Substitutions in a minibinder designed against UPF0235 protein UR30_C0007G0024

The target was the bacterial UPF0235 protein UR30_C0007G0024, and the sequence used may represent one domain of it. The site lay across its β-strands and adjoining loops, where aromatic and aliphatic side chains sat among basic ones.

Target sequence: MLEKLKNHLASNSPTYLRVKVIPKSTKTEIVEILDDETIKIRLNAAPEKGKANIELIAYLSKTFKIPKNNITIISGHATPLKLIKII

Starting minibinder, 64 residues: MSEEELRAYAEEYVRNNPEDGEDIRNMIRQGESASSIAILFQDLGLTQAQKELVYRLLAEILSQ

Predicted structure:
Amino acid sequence: MLEKLKNHLASNSPTYLRVKVIPKSTKTEIVEILDDETIKIRLNAAPEKGKANIELIAYLSKTFKIPKNNITIISGHATPLKLIKII
Amino acid sequence: MSEEELRAYAEEYVRNNPEDGEDIRNMIRQGESASSIAILFQDLGLTQAQKELVYRLLAEILSQ
């Protein structure tokens, strides 16, 4: 699961991810990758858009060792379903 | 929305959001699904058929 995602990120620049977030969780982690390749991520963060988005970017940065400046939410700032650009 | 209305919307979107146009080009080149690209338009509440139509229209608009 995580290795396929790491390989995908290594193969493309820019890389685009479809992410669905679940806020107000006790832990921040990837829960599953759905059949349509949507990545479900639970977030230990309040649902307010700024807080969940900051936690998501920090998690992706730490997990994949990508500078935060290289991770952009290009759509879905205010919704659970987000389009993420990684360079 | 009719096909004509979606085309006009897509044309205006690309005109007003050139950075998104480049991202859309990259996504199409990489084989991203119409559903991924449609996240840019999720406020429109498009049906699956309309998402596929917008994908084709954007591919036409951005082929240069």
């Amino acid at each position: 699961m995580l290795e396929k995602l790491k390989n995908h990120l290594a193969s493309n620049s820019p890389t685009y991810l479809r992410v669905k977030v679940i806020p107000k969780s006790t832990k921040t982690e990837i829960v599953e990758i759905l059949d349509d390749e949507t990545i479900k991520i639970r977030l230990n963060a309040a649902p307010e858009k700024g807080k969940a988005n900051i936690e998501l970017i920090a998690y992706l940065s730490k997990t994949f060792k990508i500078p935060k400046n290289n991770i952009t939410i290009i759509s879905g700032h205010a919704t659970p379903l987000k389009l993420i650009k990684i360079i | 929305m009719s096909e004509e209305e979606l085309r006009a919307y897509a044309e205006e979107y690309v005109r007003n959001n050139p950075e998104d146009g480049e991202d859309i080009r990259n996504m199409i080149r990489q084989g991203e699904s119409a559903s991924s690209i449609a996240i840019l338009f999720q406020d429109l509440g498009l049906t699956q058929a309309q998402k596929e139509l917008v994908y084709r229209l954007l591919a036409e608009i951005l082929s240069q």

All structures and binding effects were computed, and none was measured.

In the starting model, binder helix 2 placed D23, N26, M27 and Q30 around target Y16. Binder S33, in the following loop, and S36, in helix 3, hydrogen-bonded to target R18. Further along helix 3, I39 and L40 lay against target L83, while Q42 reached target T79 and L81. Each candidate was made from the current lead, initially the starting design, and compared with it. All substitutions were in the binder.

Candidate 1. For D23→E with I39→V, predicted binding moved sharply downward. In the lead, D23 formed a salt bridge with target K85, hydrogen-bonded to target Y16 and touched target I74, while I39 nestled among target R18, L81, K82 and L83. The candidate could not be placed reliably on the target. A longer acid may have spoiled the polar geometry, or valine may have underfilled the patch, but the two effects could not be separated. The starting design was retained.

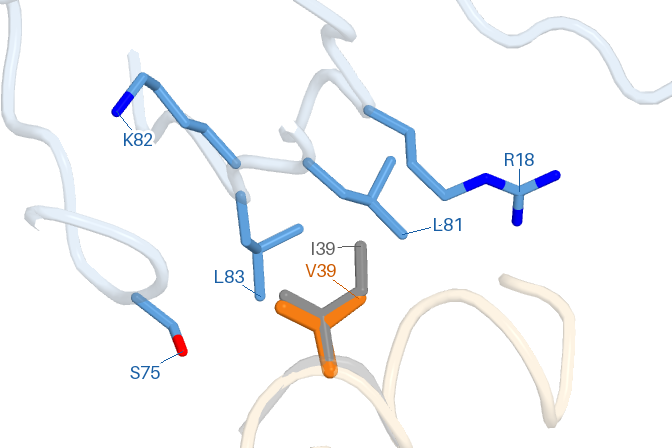
I39→V overlaid on the earlier design's pose, with the old side chain in gray, the new one in orange and target R18, S75, L81, K82 and L83 in blue. Throughout, dashed lines are the polar contacts of just the one model drawn; the text counts only contacts that most of the models share.

Candidate 2. With S36→T in place, predicted binding was weaker than for the current lead. The helix 3 serine had hydrogen-bonded to target R18. Threonine preserves the hydroxyl, and with no dependable model of the new complex, the contacts did not explain the decline. The substitution was set aside.

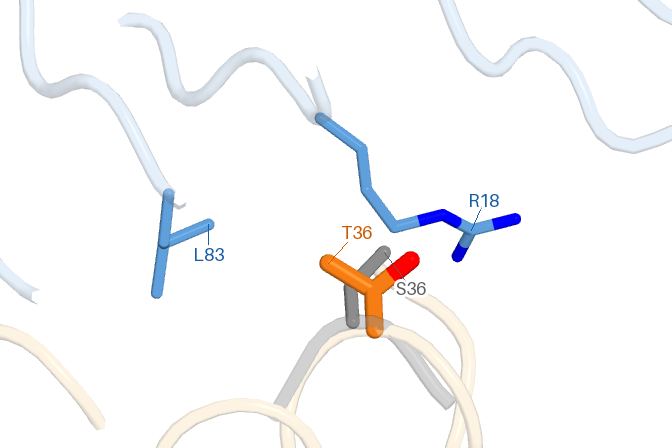
S36→T overlaid on the earlier pose, with target R18 and L83.

Candidate 3. On introducing M27→G and S33→D, computed binding went down steeply. M27 had rested against target Y16 and L83, and S33 had hydrogen-bonded to target R18. No trustworthy arrangement emerged for the candidate, which was dropped. Glycine removes a nonpolar side chain and tends to destabilize helices, a plausible cause, although the new charge in the loop may also have contributed.

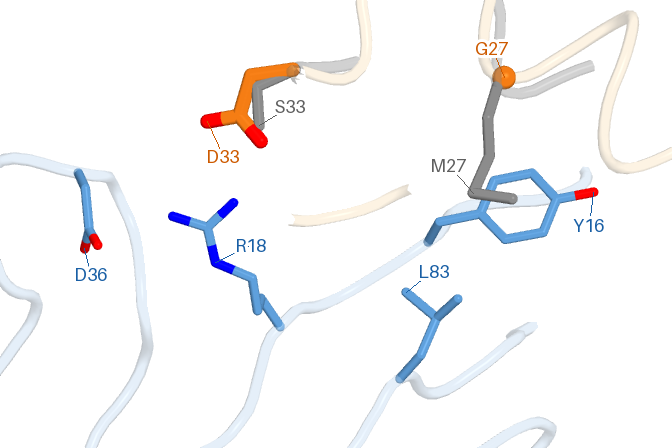
M27→G and S33→D overlaid on the earlier pose, with target Y16, R18, D36 and L83.

Candidate 4. For N26→I with E32→T, the direction of predicted binding was upward. N26 had touched and hydrogen-bonded to target Y16, whereas I26 gave up that bond and lay against both Y16 and P14 of the target. In the loop, E32 had only grazed target Y16, and T32 made no persistent contact. A nonpolar side chain probably suited the proline and tyrosine rings, though neither substitution was tested alone. Both were carried forward in the new lead.

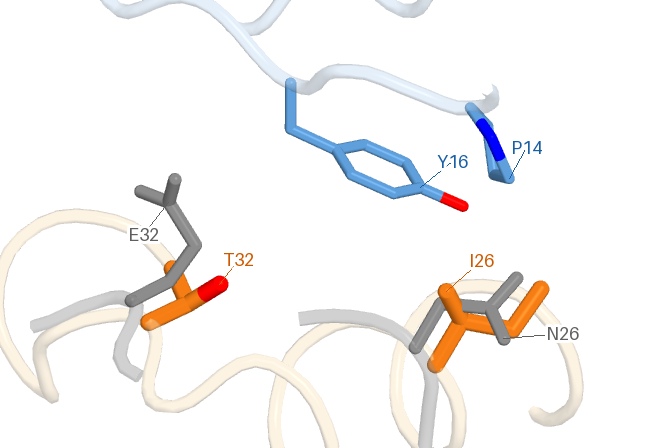
N26→I and E32→T, with target P14 and Y16.

Candidate 5. With S36→T in this background, modelled binding was stronger than for the current lead. S36 now rested against target R18 as well as hydrogen-bonding to it, and T36 kept both interactions. The added methyl group may have fitted against the arginine's aliphatic stem. Because the same substitution had fared worse in candidate 2, any such benefit apparently depended on the changes at binder positions 26 and 32. T36 was adopted.

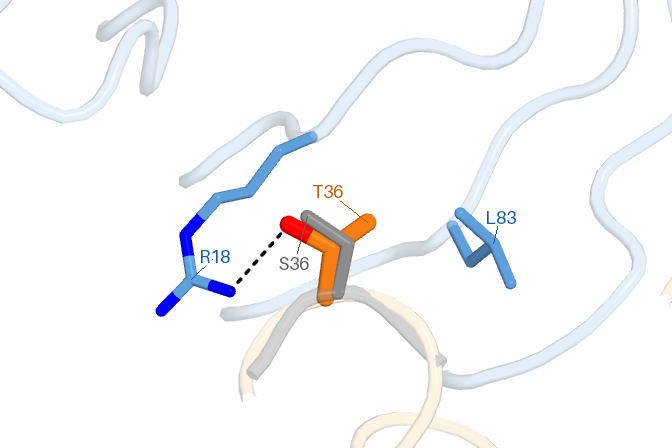
S36→T, with target R18 and L83.

Candidate 6. After M27→W and T36→E, expected binding went down markedly. The lead had M27 against target Y16 and L83 and T36 against target R18, but the candidate's position was too uncertain to assign contacts. Glutamate could in principle pair with arginine, yet either larger side chain might have crowded the interface. Neither was kept.

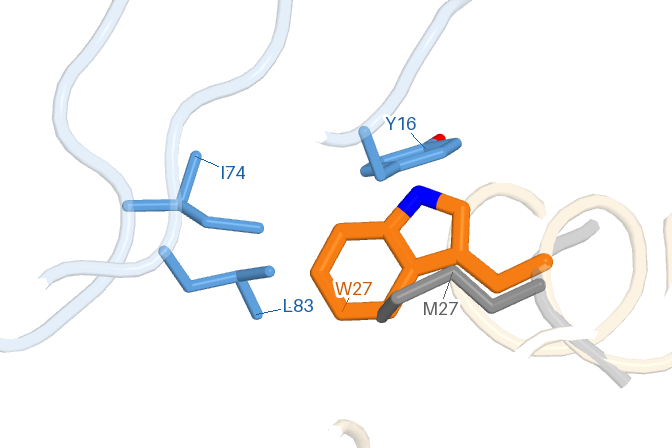
M27→W overlaid on the earlier pose, with target Y16, I74 and L83.

Candidate 7. Q30→F with Q42→L sent predicted binding sharply downward. Q30 had hydrogen-bonded to the backbone of target P14, and Q42 to target T79 and the backbone of target L81. No reliable complex was obtained. Neither new side chain can form such bonds, which suggested that at least one of these positions needed a polar group. The lead was unchanged.

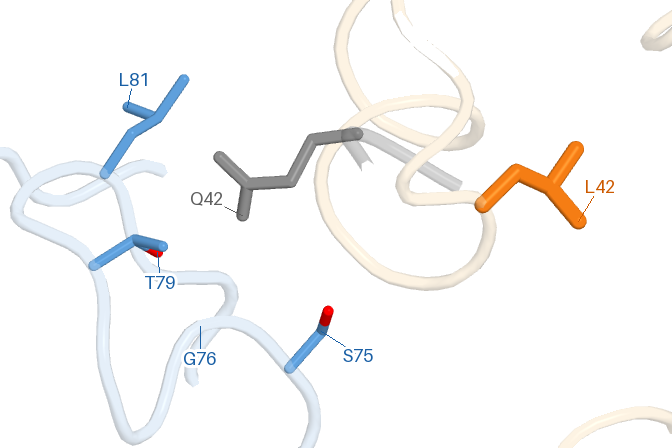
Q42→L overlaid on the earlier pose, with target S75, G76, T79 and L81.

Candidate 8. With L40→Q in place, computed binding was far weaker than for the current lead. L40, in helix 3, had contacted target S75 and L83. Glutamine retained only the latter contact, and neighboring binder I39 lost touch with target K82. A polar amide was probably a poor partner for the target's leucine, since burying it costs hydrogen bonds to water. L40 was retained.

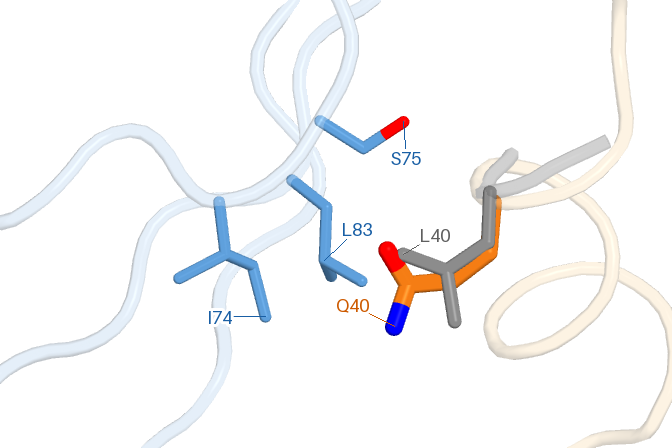
L40→Q, with target I74, S75 and L83.

Candidate 9. On introducing L40→G, predicted binding fell greatly. Glycine lost the contact with target L83 and only brushed target S75. Binder I39 also lost its contact with target R18 and its backbone hydrogen bond to target S75. Together with candidate 8, this implied a need for nonpolar bulk at position 40, although glycine may also have loosened the helix. The candidate was discarded.

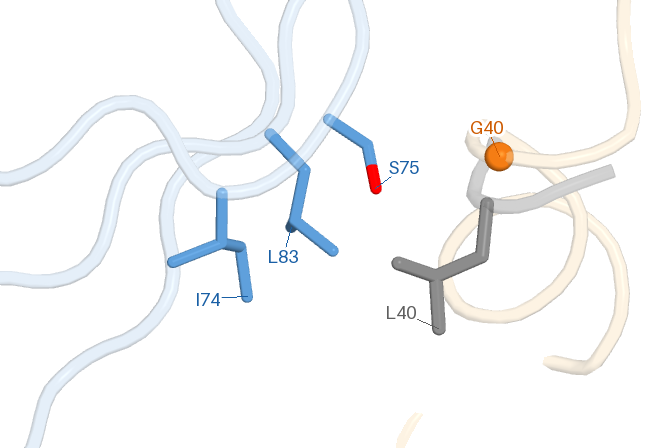
L40→G, with target I74, S75 and L83.

Candidate 10. For I39→A, modelled binding moved downward. Alanine kept the backbone hydrogen bond to target S75 but none of isoleucine's packing against target R18, L81, K82 and L83. Binder T36 lost its hydrogen bond to target R18, and binder Q42 shifted its packing from target T79 to L81. Binder S33 gained a hydrogen bond to target E37, while binder K51 approached the like-charged target R18. The rearrangement apparently did not make up for the lost nonpolar surface, and I39 stayed.

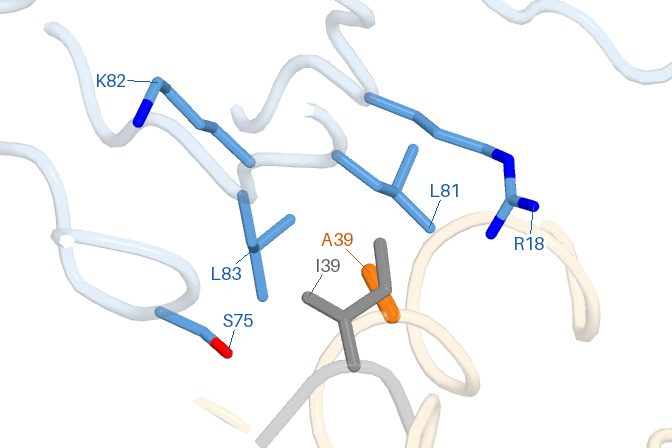
I39→A, with target R18, S75, L81, K82 and L83.

Candidate 11. With S35→N and Q42→R in helix 3, expected binding was weaker than for the current lead. N35 preserved the backbone hydrogen bond to target R18. R42 still hydrogen-bonded to target T79 and the L81 backbone but no longer lay against T79. Binder T36 also lost its bond to target R18, and binder I39 its contact with target K82. The larger side chains may have disturbed the surrounding fit, and the pair was not adopted.

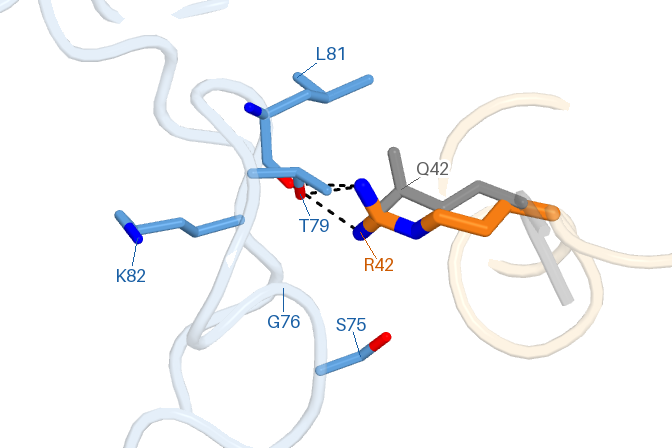
Q42→R, with target S75, G76, T79, L81 and K82.

Candidate 12. After Y13→F and L57→I, predicted binding went up. These positions, in helices 1 and 4 respectively, made no lasting contact with the target before or after, so their contacts did not explain the gain. An indirect effect through the binder's own packing was possible. Both substitutions entered the lead.

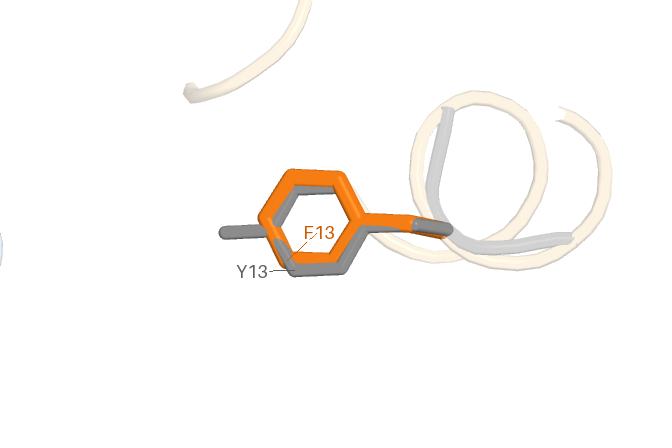
Y13→F, with no target residue near enough to be drawn.

Candidate 13. For I39→W with Q42→N, computed binding moved steeply downward. W39 kept the backbone bond to target S75 and contacts with target R18, L81 and K82, but lost L83. N42 made neither of glutamine's hydrogen bonds and scarcely reached target L81. Binder S35 also lost its hydrogen bonds to target R18. The indole may have displaced helix 3, and asparagine was plausibly too short, but their shares were unresolved. The lead stood.

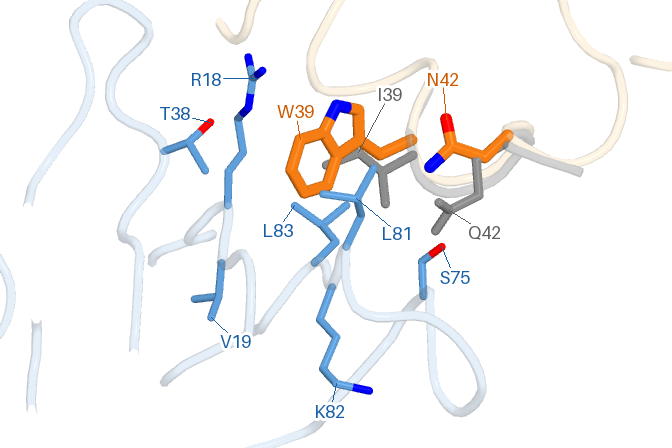
I39→W and Q42→N, with target residues including R18, S75, L81, K82 and L83.

Candidate 14. With Q30→F and T36→W in place, predicted binding was far weaker than for the current lead. Q30 had bonded to the backbone of target P14, and T36 to target R18. The candidate had no well-defined placement and was rejected. Lost hydrogen bonds or aromatic bulk could have been responsible. As in candidate 7, the effect of F30 was not isolated.

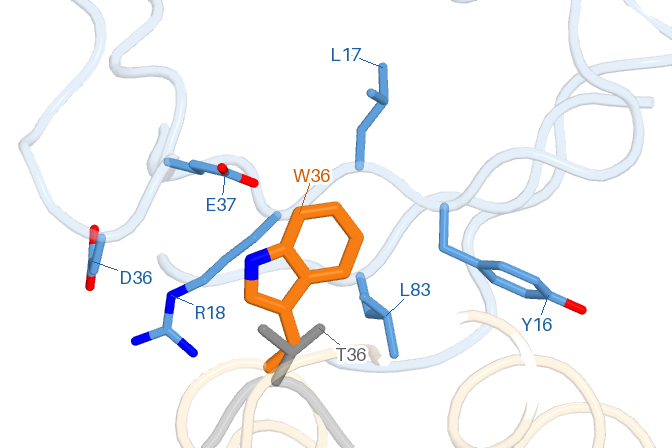
T36→W overlaid on the earlier pose, with target Y16, L17, R18, D36, E37 and L83.

Candidate 15. On introducing D23→M, modelled binding dropped sharply. Aspartate had paired with target K85 and hydrogen-bonded to target Y16, whereas methionine's contacts could not be established with confidence. A nonpolar chain might have suited nearby target I74, but presumably could not replace the carboxylate. D23 was retained.

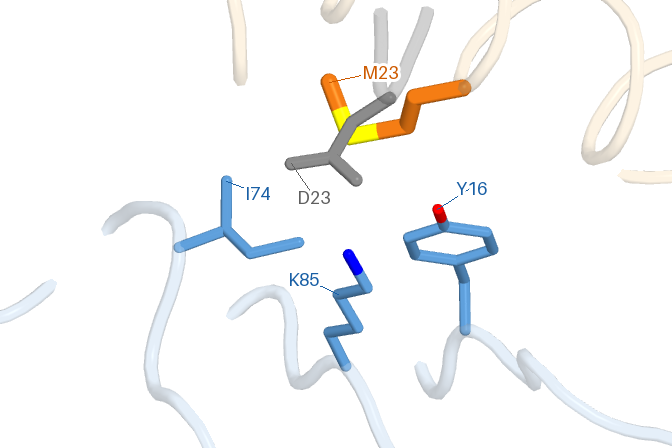
D23→M, with target Y16, I74 and K85.

Candidate 16. D23→V sent predicted binding steeply downward. Valine is closer to aspartate in size, but offers neither a charge for target K85 nor a side-chain acceptor for target Y16, and no credible complex resulted. With candidate 15, this pointed to lost polar chemistry more than to size. The lead was unchanged.

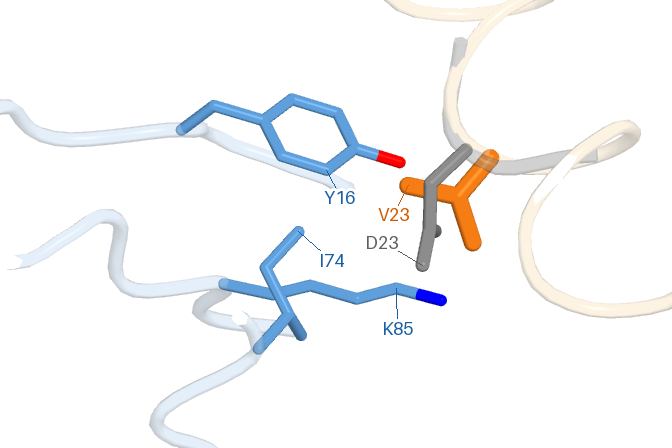
D23→V overlaid on the earlier pose, with target Y16, I74 and K85.

The best design overall was candidate 12, carrying Y13→F, N26→I, E32→T, S36→T and L57→I. Its predicted binding was far better than that of the starting design, and its interface was modelled with confidence.

Final sequence: MSEEELRAYAEEFVRNNPEDGEDIRIMIRQGTSASTIAILFQDLGLTQAQKELVYRILAEILSQ

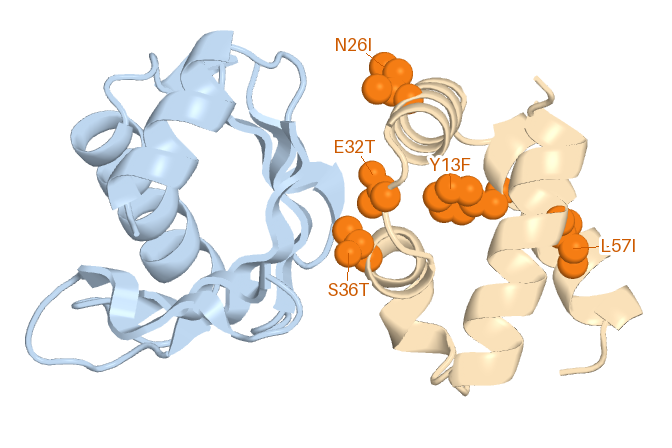
The whole final complex, with the target in pale blue, the binder in pale orange and side chains differing from the start as orange spheres.

The predictions favored a binder that covered target Y16 and L83 with medium-sized nonpolar side chains, flanked by polar anchors. On helix 2, they favored aspartate at 23 for target K85 and Y16, isoleucine at 26 against target P14 and Y16, methionine at 27 against target Y16 and L83, and glutamine at 30 for the target P14 backbone. On helix 3, they favored small hydroxyl side chains at 35 and 36 for target R18, isoleucine at 39 and leucine at 40 over target L83, and glutamine at 42 for target T79 and the L81 backbone. The evidence was clearest at 23, 39 and 40, which were changed singly. Threonine at 36 helped only after the changes at 26 and 32, and the other preferences, including F13 and I57 outside the interface, rested on paired substitutions. The predictions argued against removing the carboxylate at 23, cutting back the side chain at 39 or 40, or making 40 polar. More tentatively, they argued against replacing Q42 or placing large aromatic rings at 27, 30, 36 or 39.